Scientist: What is the target, and where does the nanobody sit on it?

Colleague: It is a YCII-related domain-containing protein from Dothideomycetes, possibly just one domain of it. The site combines a helical surface with a neighbouring loop.

Scientist: The target sequence is: MADSKQQWLCILPDGAGKLEKRMEVRPQHLEGVKPKFASGLVTMGGATLDEPVKEGEPMKINGSAMIVEADSEAEVKKLIESDIYYTTGVWDANKVQILPFKAAVWKGR

The starting nanobody is: EVQLVESGGGVVQPGGSLRLSCVASRIIRRIGVMAWYRQTPGNQRDWLATISRSGNTNYADSVKGRFTVSRDNAKNTVYLQMNSLRPEDTALYYCRDLMRGYWGQGTLVTVSS

A model of the two together, with the target as the first chain:
Amino acid sequence: MADSKQQWLCILPDGAGKLEKRMEVRPQHLEGVKPKFASGLVTMGGATLDEPVKEGEPMKINGSAMIVEADSEAEVKKLIESDIYYTTGVWDANKVQILPFKAAVWKGR
Amino acid sequence: EVQLVESGGGVVQPGGSLRLSCVASRIIRRIGVMAWYRQTPGNQRDWLATISRSGNTNYADSVKGRFTVSRDNAKNTVYLQMNSLRPEDTALYYCRDLMRGYWGQGTLVTVSS
Repeated sequence: MADSKQQWLCILPDGAGKLEKRMEVRPQHLEGVKPKFASGLVTMGGATLDEPVKEGEPMKINGSAMIVEADSEAEVKKLIESDIYYTTGVWDANKVQILPFKAAVWKGR
Repeated sequence: EVQLVESGGGVVQPGGSLRLSCVASRIIRRIGVMAWYRQTPGNQRDWLATISRSGNTNYADSVKGRFTVSRDNAKNTVYLQMNSLRPEDTALYYCRDLMRGYWGQGTLVTVSS
């Protein structure tokens, strides 16, 4: 597994009742993530769910998870705090988790 | 089965207007948060506008002031009013149900003289 920069696992629960607001601003969130993914700053991003996706039903998203490459936790925190999910209150700021991460195995999609 | 159907695309001259419609099938029952995207060949789909169930709207900078998204919940329909069209607006236009992840089939808009 490549190990050129410190990775950080970010677990970003949504606040209570935020699903509709999340979906309202999700296109803007994804536009903000695109350049970060292209540059390698964000190497994985996705939604966490209350249950697996069921065809035909709204997704029961309850938060986000990301892997970020950065030199410090402070850099990671700035990235999180600049995200529209953070600035609009979709993510619960009191439940943000930023964990130093060392990948052991990785299989791309 | 098709859950979202766009219509209203066509050929217009620069400066012209078009109104796109997106009708959700009865299987969806009530549309939630809906969005419009467009795509040119060889590129990813670009987000244009979003409308929430309560009518709150958001727009990409490239279309702000020229495009207006609206909804008619009784008809399970969202609209995209496109004014002051430019050749660079030529694309396949899609609506999307953001809650369910559904895409429509697309409707082609061509802006040329």

With each chain numbered sequentially, how do they meet?

Colleague: Binder CDR2 faces target Glu20 and Glu24, framework Trp47 covers target Pro27 and Gln28, and CDR3 reaches target Leu19, Met23 and the loop from Gly56 to Met59. These structures and all the binding effects are predictions, however plausible, and none is measured. Each variant is compared with the template, the best design so far.

Scientist: What happens with R29S, M34A and M99F together?

Colleague: Computed binding goes down. Binder Arg29 and Met34 have no steady target contact, whereas Met99 in CDR3 packs against target Leu19, Met23 and Pro58 and forms a backbone hydrogen bond with Met59. The variant has no reliable pose, and no single substitution can be blamed.

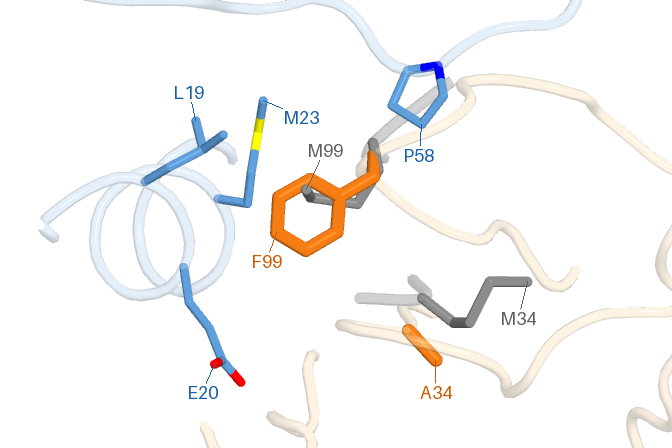
M99F and M34A near target Leu19, Glu20, Met23 and Pro58, with old side chains gray, new ones orange and target residues blue. Only one of the repeated predictions is pictured each time, with dashes for its possible hydrogen bonds; the text follows the consensus of the predictions, so the two can differ.

Scientist: And M99L alone?

Colleague: It is a poorer predicted binder, also with an uncertain pose. Leucine is hydrophobic too, but its shorter, branched side chain may fit that patch less well than flexible methionine.

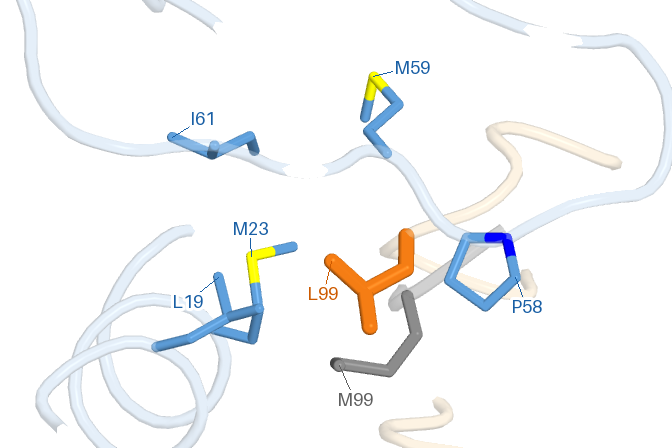
M99L beside target Leu19, Met23, Pro58, Met59 and Ile61.

Scientist: How about R53T, M99Y and Y102F?

Colleague: This variant outperforms in silico and becomes the template. In CDR2, Thr53 replaces arginine's salt bridge to target Glu20 with side-chain and backbone hydrogen bonds. Binder Tyr99 keeps methionine's contacts, while Phe102 in CDR3 still rests on target Gly56 but gives up tyrosine's hydrogen bond. The gain belongs to the set.

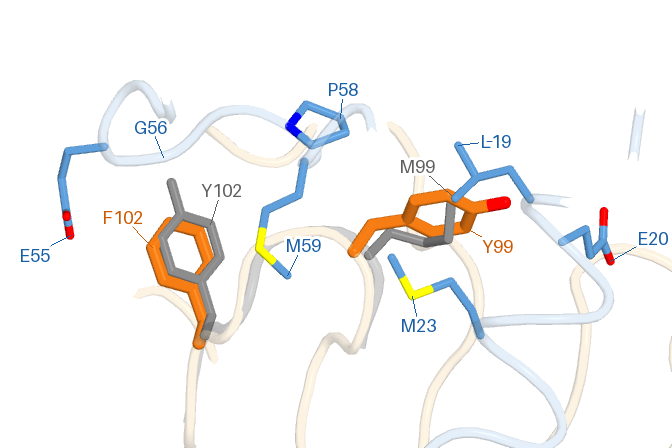
M99Y and Y102F with target Leu19, Glu20, Met23, Gly56, Pro58 and Met59.

Scientist: What do S52H, S54F and Y99N do?

Colleague: They are predicted to destabilize the complex greatly, leaving no dependable pose. In the template's CDR2, Ser52 lies against target Glu24 and Ser54 only grazes Glu20. Bulkier residues could crowd that surface, and polar asparagine may poorly replace the binder's Tyr99 ring, but these effects cannot be separated.

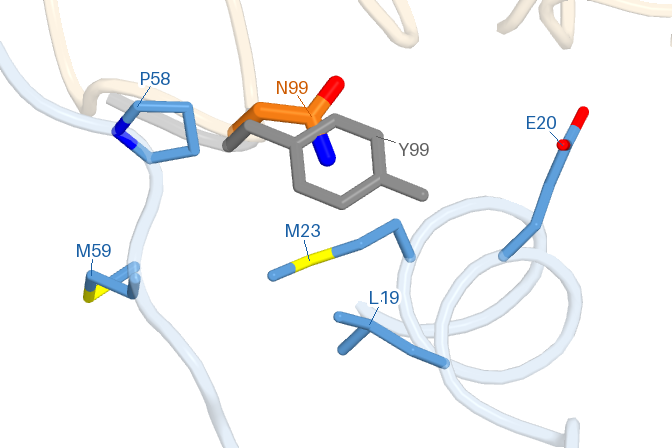
Y99N overlaid on the template's pose, near target Leu19, Met23, Pro58 and Met59.

Scientist: What about Y99R?

Colleague: It underperforms in silico. Binder Arg99 retains tyrosine's contacts and adds a hydrogen bond to the backbone of target Met59, but binder Ser52 loses its packing on target Glu24. A charge may be unwelcome on this mostly nonpolar patch.

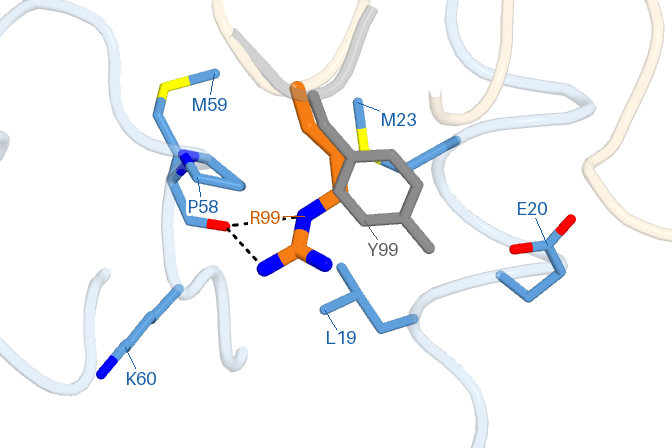
Y99R with target Leu19, Met23, Pro58, Met59 and Lys60.

Scientist: How does V33N in CDR1 fare?

Colleague: Computed binding drops sharply. Binder Val33 nestles against target Glu20 and Met23, and with asparagine no pose can be trusted. A polar amide probably makes a poor partner for the methionine.

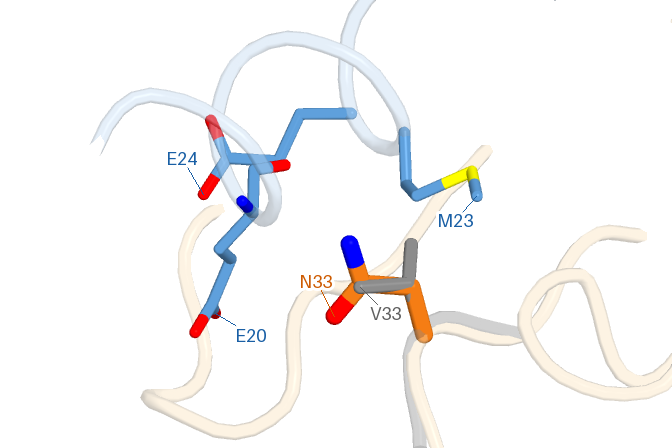
V33N overlaid on the template's pose, beside target Glu20, Met23 and Glu24.

Scientist: What does S52I do?

Colleague: It is expected to reduce affinity greatly. The binder's small serine fits against target Glu24, while the isoleucine variant has no settled pose. A branched hydrocarbon may be too bulky or too nonpolar here.

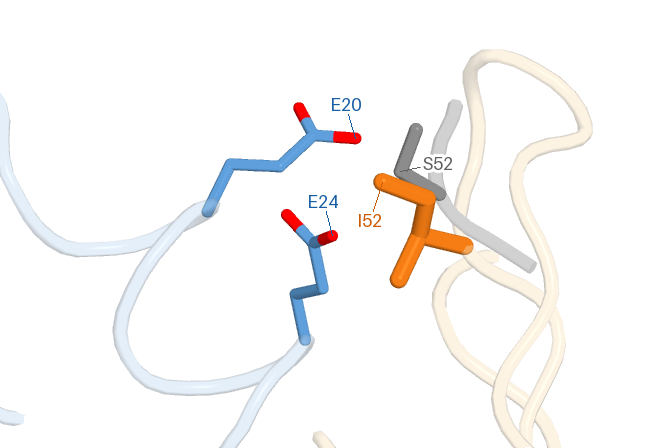
S52I near target Glu20 and Glu24.

Scientist: And S52D?

Colleague: That too is a much poorer predicted binder, without a reliable pose. Aspartate would bring negative charge close to target Glu24. Both replacements are larger than serine, so limited room could be a shared cause.

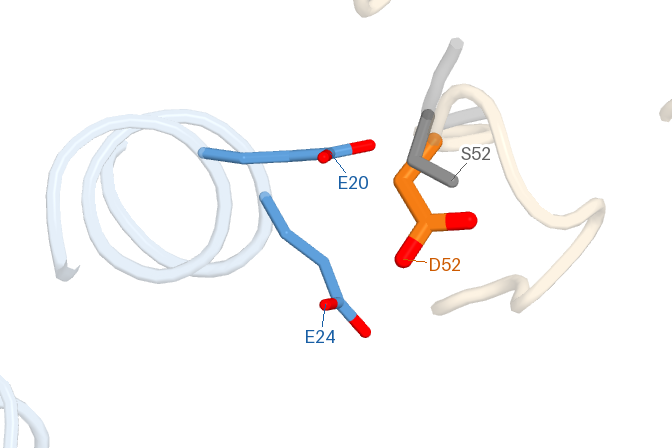
S52D near target Glu20 and Glu24.

Scientist: What is the effect of Y99F?

Colleague: Computed binding goes down. Binder Phe99 keeps tyrosine's packing and backbone bond, though framework Gln44 loses a hydrogen bond to target Lys34. The hydroxyl seems to matter, but the local contacts do not show why.

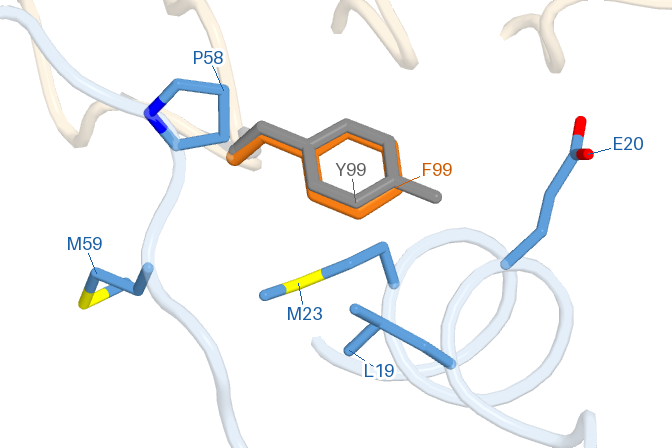
Y99F among target Leu19, Glu20, Met23, Pro58 and Met59.

Scientist: Suppose we combine L98Y, Y99M and F102Y?

Colleague: The variant underperforms badly in silico, and its pose is uncertain. Two substitutions restore starting residues, while the other replaces CDR3 Leu98, which sits on target Met23 and Pro27. Tyrosine may be too large there, though the reversions could also contribute.

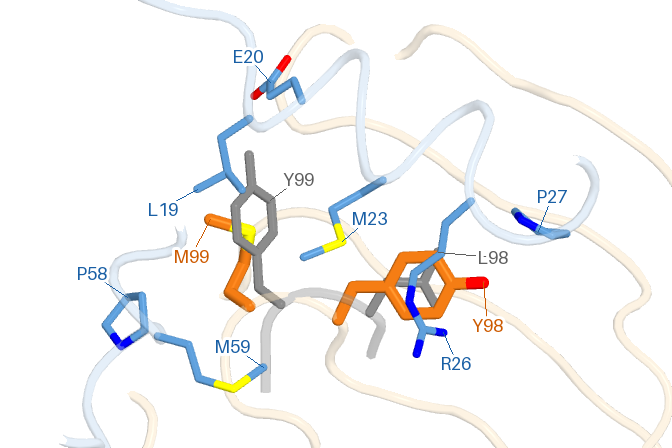
Y99M and L98Y with target Leu19, Met23, Arg26, Pro27, Pro58 and Met59.

Scientist: What about S54Q, L98R and Y99R?

Colleague: They are expected to reduce affinity substantially, and no convincing pose emerges. Binder Ser54 has little contact to lose, but Leu98 and Tyr99 both cover target Met23. Two arginines would put charge on that nonpolar surface, with possible repulsion from target Arg26.

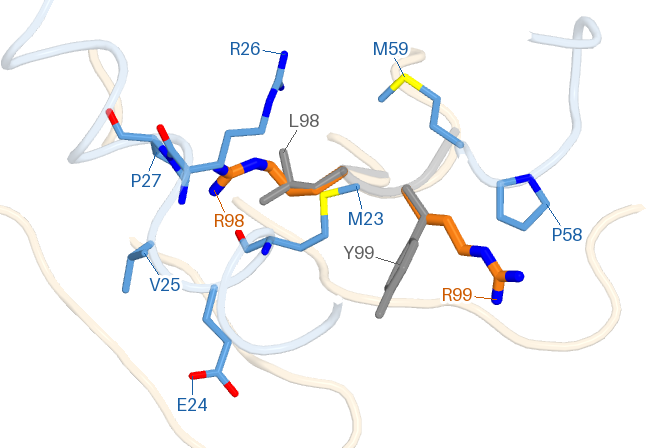
Y99R and L98R overlaid on the template's pose, near target Met23, Arg26, Pro27 and Pro58.

Scientist: How does G101E in CDR3 turn out?

Colleague: It is predicted to stabilize the complex and is carried forward. Glycine has no steady contact, whereas binder Glu101 leans on target Met59. Binder Arg100 loses packing on target Glu57, and Phe102 on target Gly56, so the new contact may outweigh those losses.

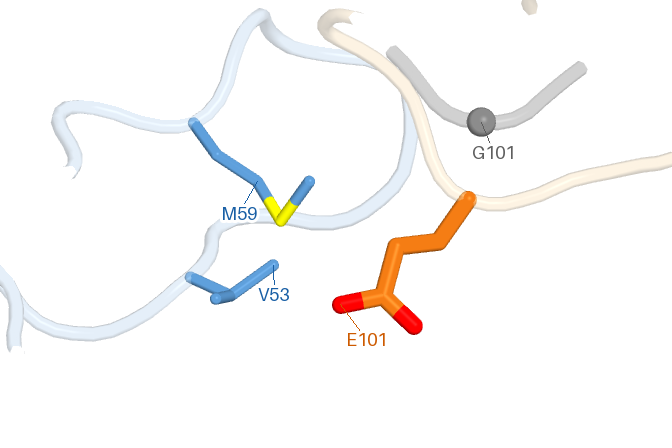
G101E near target Val53 and Met59.

Scientist: And S54G?

Colleague: Computed binding is essentially unchanged, so the template keeps serine. Either residue only brushes target Glu20, suggesting that this side chain contributes little.

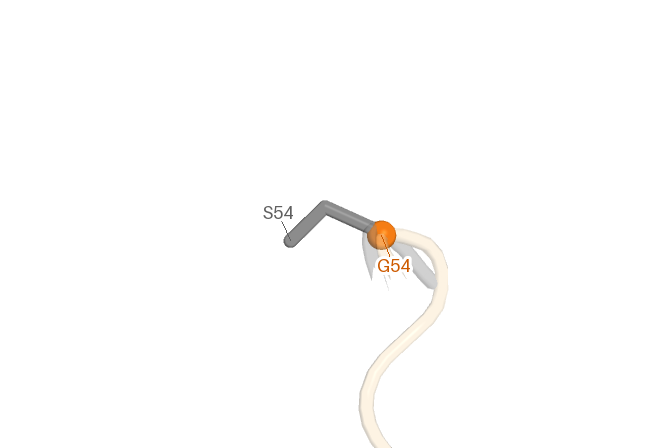
S54G, with no target residue close enough to be drawn.

Scientist: What happens with L98G?

Colleague: Computed binding falls steeply. Binder Leu98 packs against target Met23 and Pro27 and makes a backbone hydrogen bond to Arg26. Glycine has only glancing contact with target Met23, Arg26 and Met59, probably leaving a gap and loosening CDR3.

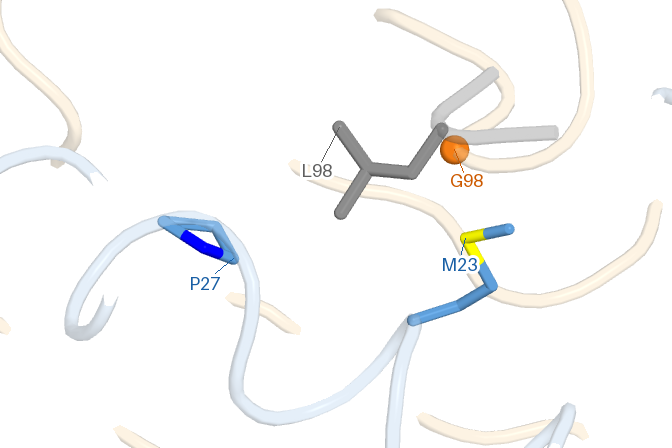
L98G beside target Met23 and Pro27.

Scientist: What of V33S, N56G and E101M?

Colleague: This is a far poorer predicted binder, with no credible pose. Binder Asn56 in CDR2 hardly reaches target Glu24, but Val33 packs on target Glu20 and Met23, and Glu101 on target Met59. Losing valine would fit the V33N result, although this variant does not isolate it.

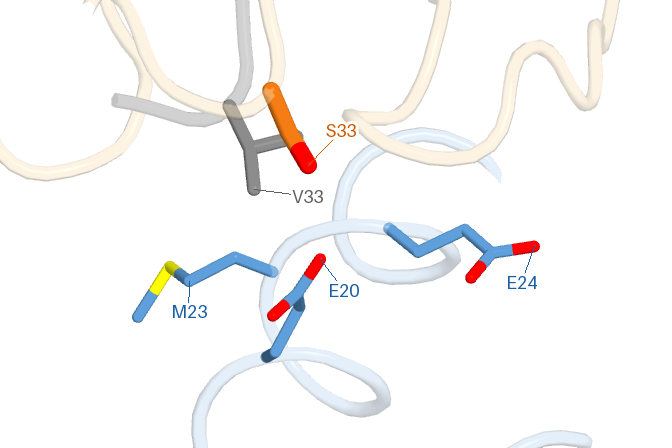
V33S near target Glu20, Met23 and Glu24.

Scientist: How about L98I?

Colleague: It is expected to enhance affinity and becomes the template. Binder Ile98 keeps the packing on target Met23 and Pro27, and packs against Arg26 in place of leucine's backbone bond. Elsewhere, binder Tyr99 gains a hydrogen bond to target Glu20, framework Arg45 gains a backbone bond to target Lys34, and Trp47 reaches target Glu31, while Val33 loses contact with target Glu20. The different branching may seat the whole nanobody better.

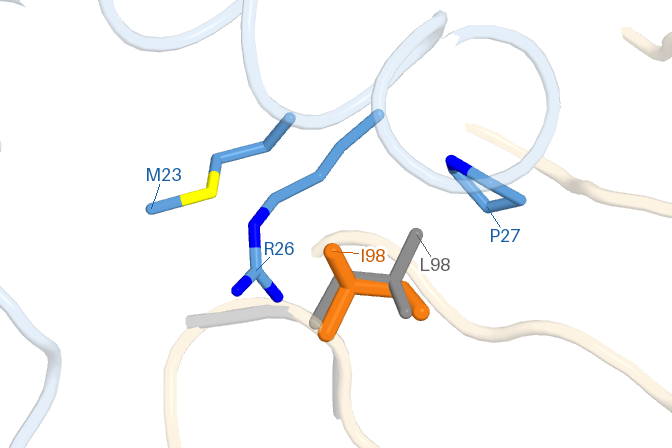
L98I against target Met23, Arg26 and Pro27.

Scientist: What do I98L, Y99L and F102Y do?

Colleague: Together they are predicted to destabilize the complex markedly. Binder Leu98 gives up the packing on target Arg26, Leu99 reaches target Ile61 but cannot hydrogen-bond to Glu20, and Tyr102 regains its bond to target Gly56. The binder's new Arg45 and Trp47 contacts vanish, as does a salt bridge the template makes between Glu101 and target Arg26. The outcome fits leucine's earlier showing at both 98 and 99.

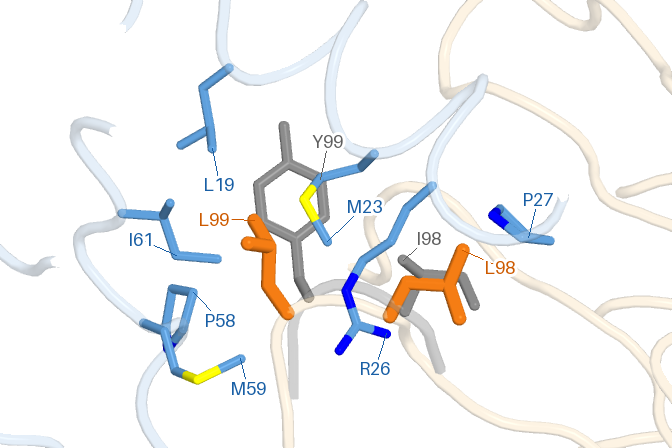
Y99L and I98L with target Leu19, Met23, Arg26, Pro27, Pro58, Met59 and Ile61.

Scientist: Which design is best overall?

Colleague: The one carrying R53T, L98I, M99Y, G101E and Y102F. It is a far better predicted binder than the start, and its interface is modelled with confidence.

Its sequence is: EVQLVESGGGVVQPGGSLRLSCVASRIIRRIGVMAWYRQTPGNQRDWLATISTSGNTNYADSVKGRFTVSRDNAKNTVYLQMNSLRPEDTALYYCRDIYREFWGQGTLVTVSS

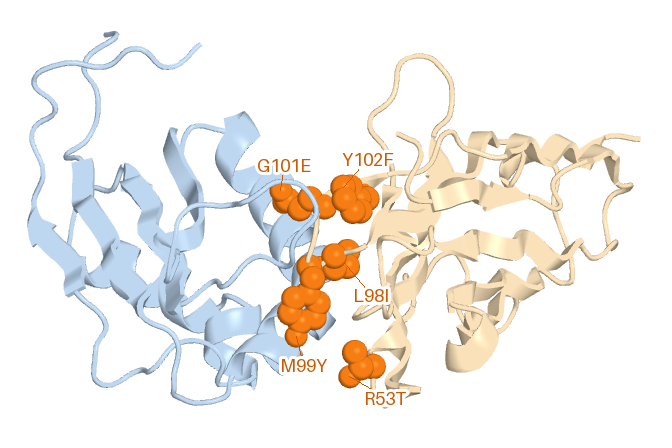
The final complex, with the target pale blue, the binder pale orange and the side chains that differ from the start as orange spheres.

Scientist: So what does this target want from a binder?

Colleague: The predictions favor nonpolar cover around target Met23, supplied by binder Val33, Ile98 and Tyr99. Isoleucine does better than leucine at 98. Tyrosine at 99 combines packing on target Leu19 and Pro58 with hydrogen bonds to Glu20 and the Met59 backbone. Binder Glu101 suits target Met59 and Arg26, while Arg100 and Phe102 lie along the target loop and Trp47 covers the helix.

Facing target Glu20 and Glu24, they favor small, neutral polar residues: binder Ser52 and Thr53, although threonine is only tested alongside other substitutions. Binder position 54 tolerates serine or glycine. They argue against polar replacements at 33, bulk or negative charge at 52, glycine at 98, and trading Tyr99 for leucine, phenylalanine or arginine.